The target is an ester cyclase from Natrialbaceae.

Target sequence: MITTPEENKEIVRKFPEEVISEQNIDLIDEIATEDVIDHHDTFGKTQGREALKETTEYLYEAFSGPSATVKDVVAESNRVAIRWSSRGIHEGEFMGFEPTGKAYVIEVTMFARMKDGKIAERWVLSDTLGMLQQFGVIEQPNS

Starting nanobody binder, numbered sequentially: DVQLQASGGGSVQAGGSLRLSCVASQNASKLFFVGWYRQVPGSQRERVALIFQDLTVYAGSVEGRFTISRDNAKNSIYLQMNNLKPEDSAVYYCRAGNSHSYWGQGTQVTVSS

Predicted complex (target, then binder):
């Protein structure tokens, strides 16, 4: 099954727009391969659709009112690069830090490799350090 | 699931030192955060020290006196506690996790004047 770069853009957009913003976890079954490889600055490397669901659901529990707004998306061949702004409220526990009730706004980038109309591998930078600084749970470096 | 076993508590006089250890049952290298928490009766647990990936964070009350470390080859998490004060007396708990988190059983630290 070969998908065009334009079709691949629309598939990848569903992650921030539907999986994140609408908390549609089951959509991962439609847009990611069974053995999807996820390289994420928060969670490190994981493999498998179920692992991707677990890390995504973790974020649903840590943050309330998630909203992702796509800023740019480009595609060529079987590669997609997408940039979005992500916001929410820190109302659950996150990586050992108790909830602060503070809002965050971060820029997220994802580079995706597509196979058969699905995300087969992705690289995500979510600015987790910046998020923790916005919560006030870590100090800025001395500079 | 990961099981955590904390040890190394005890009684010391103020100004003394203790080293707490926490052994994970498996795969400590897959844990994205590890930390130590403490609780006095009637209070909520408070975060004392945390490693999240390459970032280390301390509660202000212990900074400069306590050092958290991890040894993934030994599936172990440590808390070196120096210059102990009576207000450091508490039950200490280790914690570790990824998209799921686990608690160790507590180990008592008692610091006398």
């Amino acid at each position: 099954m070969i998908t065009t770069p334009e079709e691949n853009k629309e598939i990848v957009r569903k992650f921030p727009e539907e999986v994140i913003s609408e908390q549609n976890i089951d959509l991962i079954d439609e847009i990611a391969t069974e053995d999807v490889i996820d390289h994420h600055d928060t969670f490190g490397k994981t493999q498998g659709r179920e692992a991707l669901k677990e890390t995504t659901e973790y974020l649903y529990e840590a943050f309330s009112g998630p909203s992702a707004t796509v800023k740019d998306v480009v595609a060529e061949s079987n590669r997609v690069a997408i940039r979005w702004s992500s916001r929410g409220i820190h109302e659950g526990e996150f990586m050992g830090f108790e909830p602060t009730g503070k809002a965050y706004v971060i820029e997220v980038t994802m580079f995706a490799r597509m196979k058969d109309g699905k995300i087969a591998e992705r690289w995500v930078l979510s600015d987790t350090l910046g998020m923790l600084q916005q919560f006030g749970v870590i100090e800025q470096p001395n500079s | 699931d990961v099981q955590l076993q904390a040890s190394g508590g005890g009684s010391v006089q103020a100004g003394g030192s203790l080293r707490l250890s926490c052994v994970a049952s498996q795969n400590a290298s897959k844990l994205f955060f590890v930390g130590w928490y403490r609780q006095v009766p009637g209070s909520q647990r408070e975060r004392v020290a945390l490693i999240f990936q390459d970032l280390t964070v301390y509660a202000g009350s212990v900074e400069g006196r306590f050092t958290i470390s991890r040894d993934n080859a030994k599936n172990s998490i440590y808390l070196q506690m120096n210059n102990l004060k009576p207000e450091d007396s508490a039950v200490y708990y280790c914690r570790a996790g990824n998209s799921h988190s686990y608690w160790g059983q507590g180990t008592q630290v008692t610091v006398s004047s």

All structures and effects described here are computational predictions, and none has been confirmed by experiment.

If the binder undergoes Phe32→Trp in CDR1 and Phe52→Leu in CDR2, its complex with the target is predicted to form more readily. Phe32 lies against target Thr42, Phe43 and Gly44, whereas the larger tryptophan spans Phe43, Thr55, Tyr58 and Met95. Leu52 keeps target Met95 but gives up Thr128 and Leu132, and binder Ser99 moves from target Thr55 and Tyr58 to a hydrogen bond with Glu54. The broader ring may supply the gain, although neither mutation is isolated. Both enter the parent sequence, the best design so far.

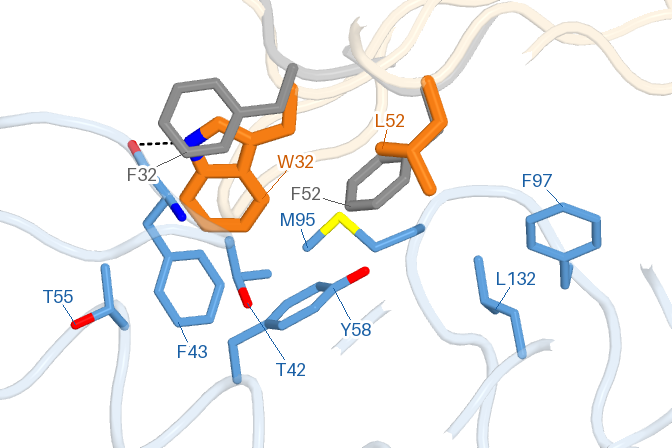
Phe32→Trp and Phe52→Leu, with old side chains in gray, new ones in orange and target residues, including Phe43, Tyr58 and Met95, in blue. Each close-up shows one of several predicted models, with close polar atoms joined by dashes; some don't hold up in repeat predictions, and the text doesn't count them.

For Val57→Met in CDR2 with Arg95→Lys in CDR3, the prediction is reduced binding. Methionine touches target Phe97 and Ile138 as valine does, lysine preserves the salt bridge to target Glu93, and binder Ser101 adds a hydrogen bond to that glutamate. These contacts do not explain the decline, and the pair is dropped.

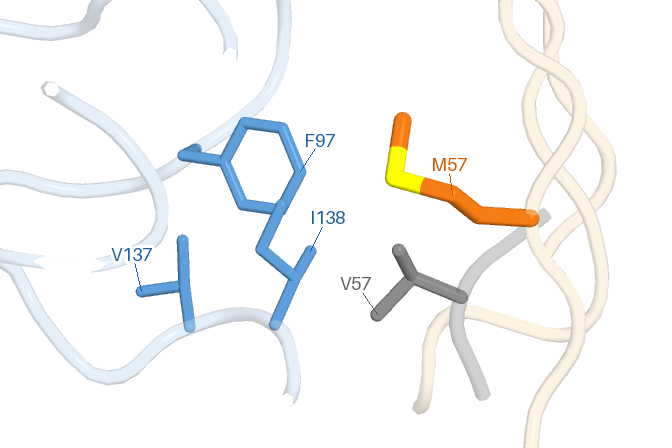
Val57→Met beside target Phe97, Val137 and Ile138.

As long as Arg95→Asn is included, the binder is expected to underperform the parent sequence. The short, neutral asparagine has no stable partner on the target, so the loss of the salt bridge to Glu93 is the likely cause. Arg95 stays.

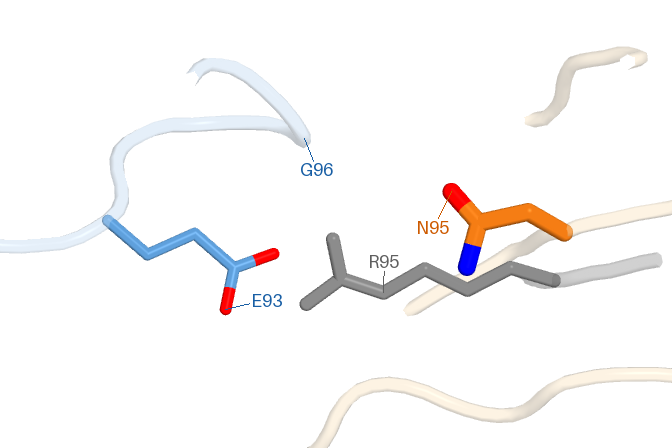
Arg95→Asn near target Glu93 and Gly96.

The variant carrying Trp32→Leu and Phe33→Leu in CDR1 is predicted to engage the target far less strongly than the parent sequence, and is discarded. Its position on the target is too uncertain to assign contacts. In the parent, the adjacent rings together cover target Phe43, Thr55, Tyr58, Met95 and Gly96, a surface that leucines may be too small to span.

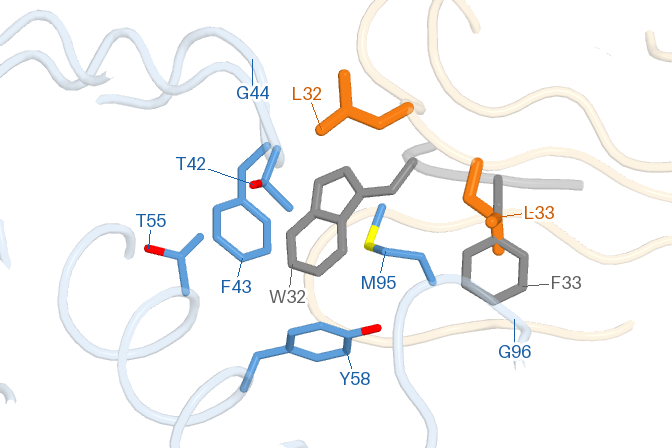
Trp32→Leu and Phe33→Leu with target Phe43, Tyr58, Met95 and Gly96.

If the binder instead undergoes Phe33→Trp, the complex is expected to form more readily. Either ring rests on target Met95 and Gly96, and the neighboring binder Trp32 now also reaches target Glu54. Glycine leaves its backbone accessible to a flat ring, which the wider indole may exploit in this background. Trp33 is carried forward.

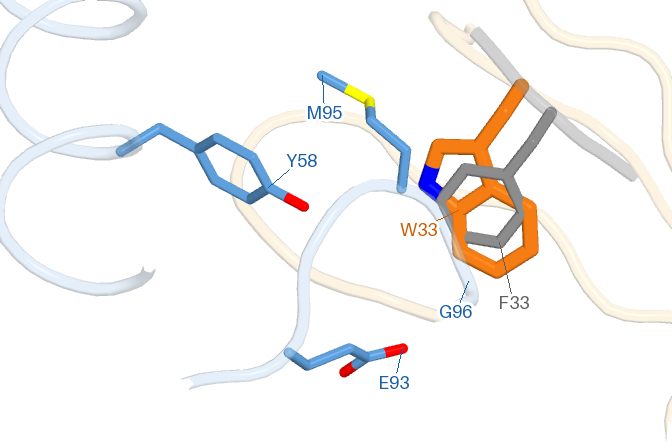
Phe33→Trp alongside target Tyr58, Glu93, Met95 and Gly96.

For Leu52→Tyr with Gln53→Lys, both in CDR2, the prediction is enhanced binding. Tyrosine keeps target Met95, recovers Thr128 and Leu132, and hydrogen bonds to the Thr42 backbone. Gln53 touches and hydrogen bonds to target Thr42, whereas lysine bonds to the backbone of Asp41. Binder Leu55 also takes over target Ile138 from Val57, and Trp32 leaves target Glu54. Restoring a ring at position 52 plausibly helps, but its share cannot be separated from that of lysine. Both mutations join the parent sequence.

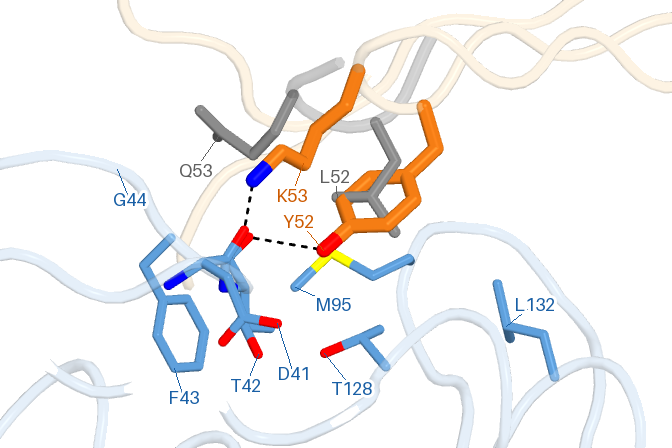
Leu52→Tyr and Gln53→Lys among target Asp41, Thr42, Met95, Thr128 and Leu132.

With Tyr52→Phe included, the binder is predicted to track the parent sequence closely. Removing the hydroxyl removes the hydrogen bond to target Thr42, while the ring still meets Met95, Thr128 and Leu132. The ring therefore seems to be the useful part, though a new hydrogen bond from binder Ser101 to target Glu93 could offset a loss. Tyr52 is retained.

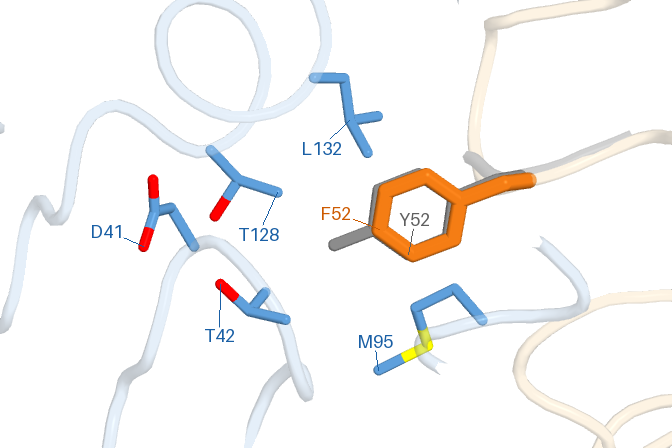
Tyr52→Phe with target Thr42, Met95, Thr128 and Leu132.

The Leu50→Val variant, altered in CDR2, is modelled as engaging the target about as strongly as the parent sequence. The shorter side chain loses target Gly96 but still reaches Phe97, suggesting that the aromatic partner matters more. The parent is unchanged.

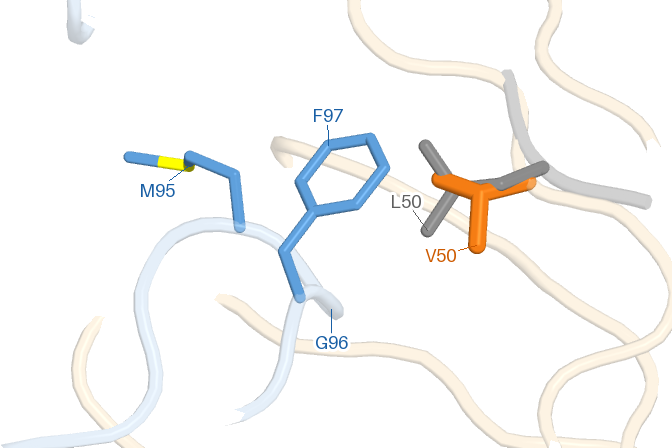
Leu50→Val next to target Met95, Gly96 and Phe97.

If the binder undergoes Leu50→Ile, the complex is predicted to form about as readily as before. Isoleucine matches leucine in size and hydrophobicity and contacts the same target Gly96 and Phe97, so the altered branching appears unimportant. Leu50 remains.

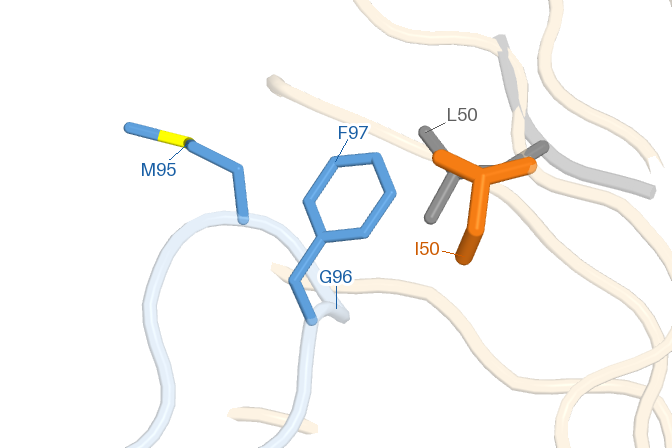
Leu50→Ile beside target Met95, Gly96 and Phe97.

For Trp32→Leu with Tyr52→Phe, the computed result is reduced binding. Leu32 holds target Phe43 and Met95 but falls short of Thr55 and Tyr58. The hydrogen bonds from binder positions 52 and 99 to target Thr42 and Glu54 also disappear. Because Tyr52→Phe alone is about neutral, the cost probably comes from losing the tryptophan and its reach onto the target helix. Neither mutation is kept.

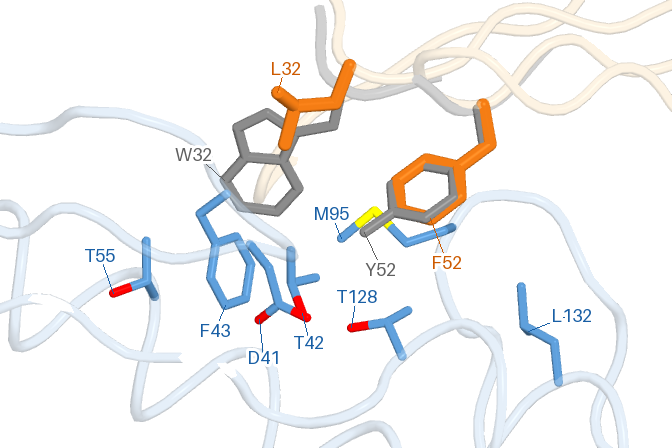
Trp32→Leu and Tyr52→Phe with target Thr42, Phe43, Thr55, Met95 and Leu132.

As long as Leu50→Trp is the only mutation, the binder is expected to stay level with the parent sequence. Tryptophan keeps target Phe97, exchanges Gly96 for Leu132 and hydrogen bonds to the Met95 backbone. Binder Trp32 and Arg47 gain hydrogen bonds to the target backbone too, but Tyr52 loses target Thr42, Thr128 and Leu132. The bulky ring seems to redistribute contacts without net benefit, and it is not adopted.

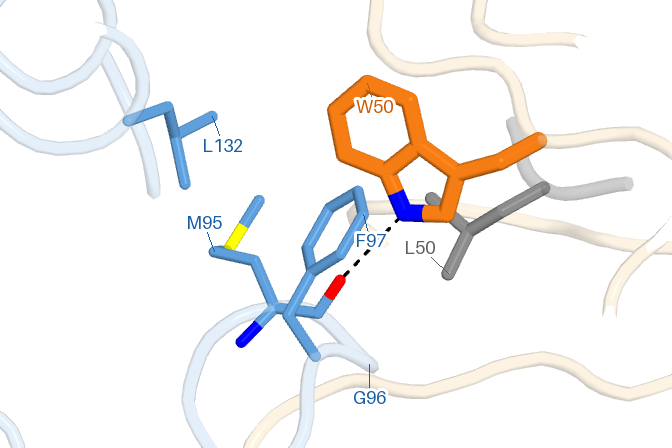
Leu50→Trp among target Met95, Gly96, Phe97 and Leu132.

The variant with Arg95→Tyr and Asn98→Gln in CDR3 is predicted to engage the target far less strongly than the parent sequence. No reliable bound arrangement emerges. Tyrosine cannot replace the charge that pairs with target Glu93, while the original Asn98 only grazes target Tyr58. Position 95 is thus the likelier source of the loss, although glutamine may contribute. Both are rejected.

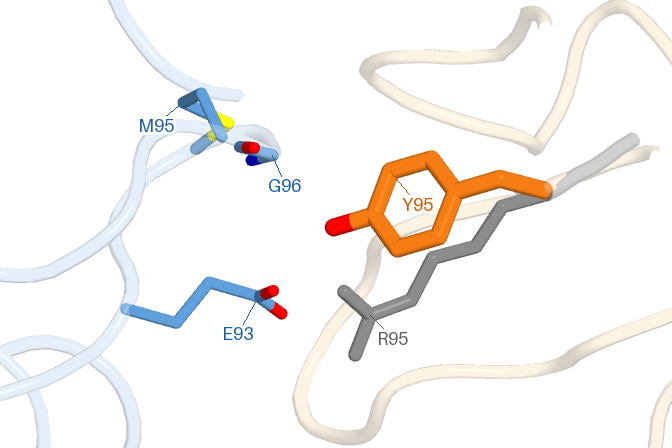
Arg95→Tyr near target Glu93, Met95 and Gly96, with the variant superimposed on the parent's pose.

If the binder undergoes Trp32→Asp and Trp33→Asn, the complex is expected to form far less readily. This variant cannot be placed on the target with confidence either. Small polar side chains, one of them charged, presumably make poor substitutes for indole rings against hydrophobic target Phe43 and Met95. The tryptophans stay.

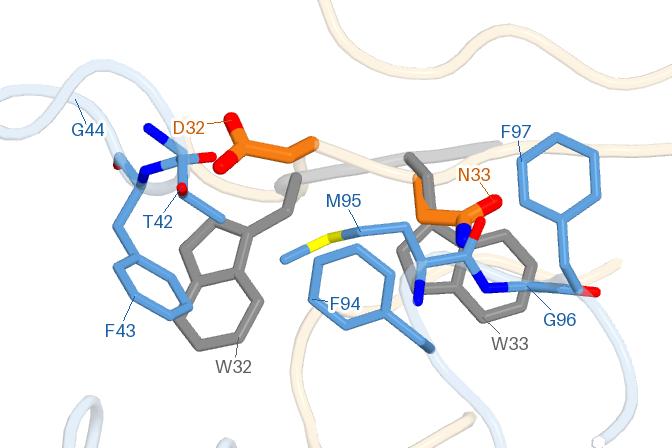
Trp32→Asp and Trp33→Asn near target Phe43, Met95 and Gly96, with the variant overlaid on the parent's pose.

For Ser99→Pro in CDR3, the prediction is reduced binding. Serine touches and hydrogen bonds to target Glu54, whereas proline leans on Tyr58. Proline cannot donate a hydrogen bond and also restricts the loop backbone, and either property could account for the result. Ser99 is kept.

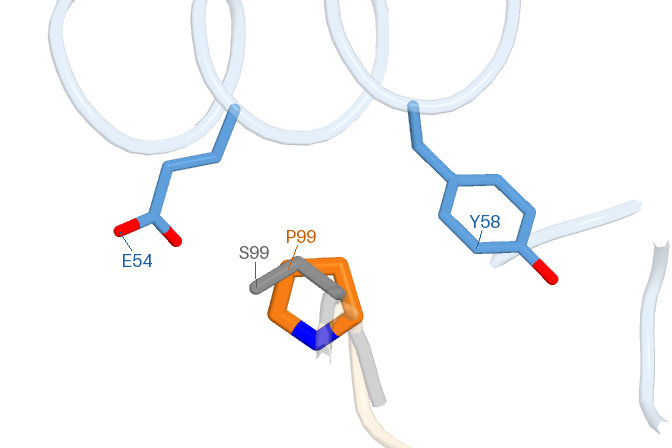
Ser99→Pro with target Glu54 and Tyr58.

With Leu50→Ala included, the binder is predicted to underperform the parent sequence by a wide margin. Alanine loses steady contact with target Gly96 and Phe97, and a new hydrogen bond from binder Arg47 to the Gly96 backbone evidently does not compensate. Leucine, valine, isoleucine and tryptophan all reach Phe97 and fare alike, which points to that hydrophobic contact as the requirement. The mutation is discarded.

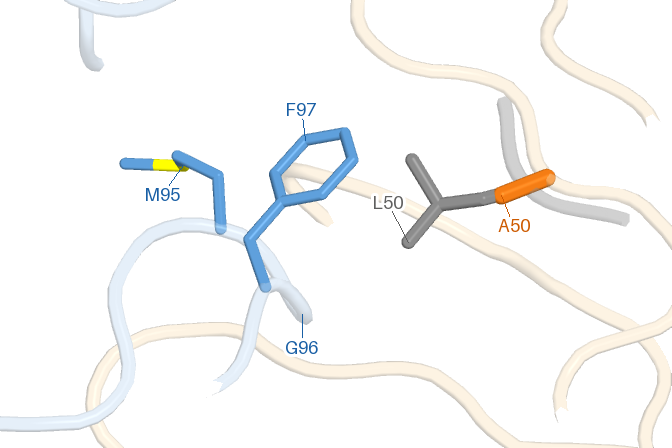
Leu50→Ala near target Met95, Gly96 and Phe97.

The variant combining Val57→Leu and Asn98→Asp is modelled as engaging the target less strongly than the parent sequence, and is set aside. Leucine retains target Phe97 and adds Ile138, while aspartate, like asparagine, only brushes target Tyr58. The contacts offer no clear explanation. Both variants that enlarge binder position 57 do worse, but each carries a second mutation.

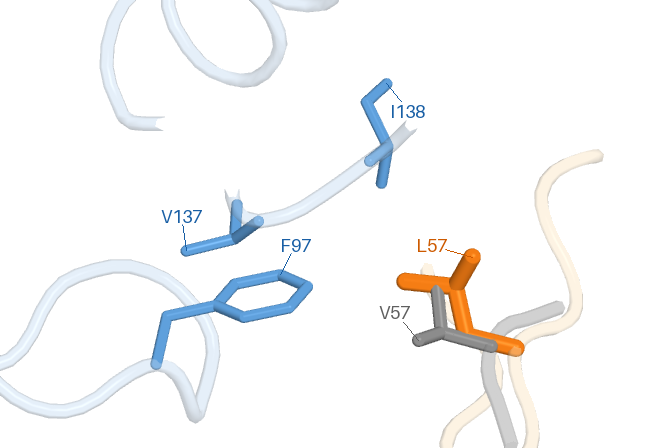
Val57→Leu alongside target Phe97, Val137 and Ile138.

If the binder undergoes Trp33→Phe and Tyr52→Phe, the complex is predicted to form about as readily as the parent's. Phe33 still covers target Met95 and Gly96, and Phe52 keeps its packing without the hydrogen bond to target Thr42. The earlier advantage of Trp33 is not apparent here, so it may depend on the surrounding residues. The parent sequence stands.

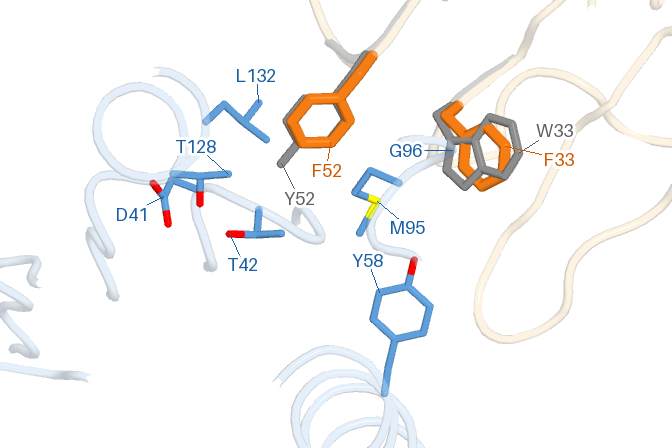
Trp33→Phe and Tyr52→Phe with target Thr42, Met95, Gly96, Thr128 and Leu132.

For Trp33→Phe with Ser99→Pro, the computed result is reduced binding. Position 33 keeps its partners and binder Trp32 gains a hydrogen bond to the target Phe43 backbone, but proline again trades target Glu54 for Tyr58. Ser99→Pro is unfavorable alone, making it the probable cause. Neither mutation is carried forward.

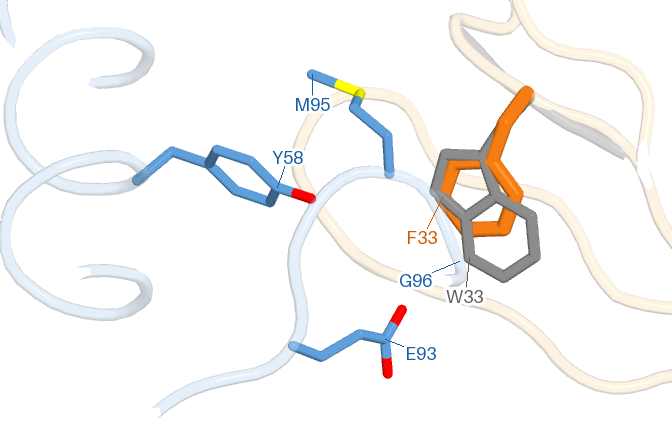
Trp33→Phe beside target Tyr58, Glu93, Met95 and Gly96.

The best design overall carries Phe32→Trp, Phe33→Trp, Phe52→Tyr and Gln53→Lys. Its interface is modelled with confidence, and its predicted binding is far better than that of the starting nanobody.

Final sequence: DVQLQASGGGSVQAGGSLRLSCVASQNASKLWWVGWYRQVPGSQRERVALIYKDLTVYAGSVEGRFTISRDNAKNSIYLQMNNLKPEDSAVYYCRAGNSHSYWGQGTQVTVSS

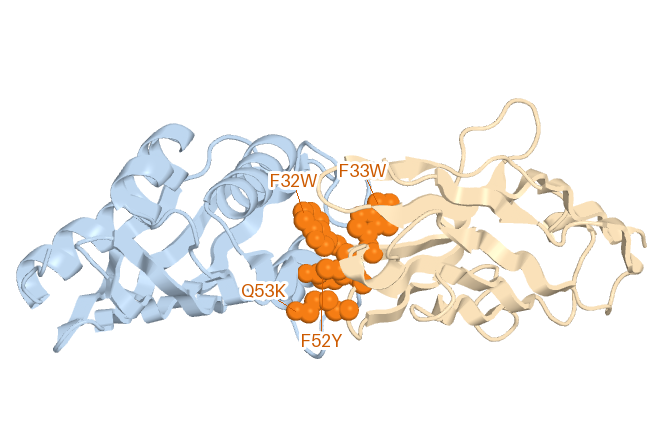
The final complex, with the target in pale blue, the binder in pale orange and side chains that differ from the start as orange spheres.

Against this target, the predictions favor aromatic side chains gathered around target Met95. Tryptophan suits binder position 32, where it extends to target Phe43, Thr55 and Tyr58. Position 33 takes tryptophan or, in some backgrounds, phenylalanine over target Gly96, and position 52 takes tyrosine or phenylalanine against target Thr128 and Leu132. Position 50 calls for a hydrophobic residue at least as large as valine to reach target Phe97.

Around this core, the predictions favor binder Arg95 paired with target Glu93 and binder Ser99 bonded to target Glu54. The best design also has Lys53 at the target Asp41 backbone, Leu55 on target Ile138, Val57 on target Phe97, and framework Tyr37 and Arg47 at target Gly96 and Glu98, although none of these is tested alone. The models disfavor replacing the CDR1 rings with aliphatic or small polar residues, shrinking position 50 to alanine, removing the positive charge at 95 and placing proline at 99.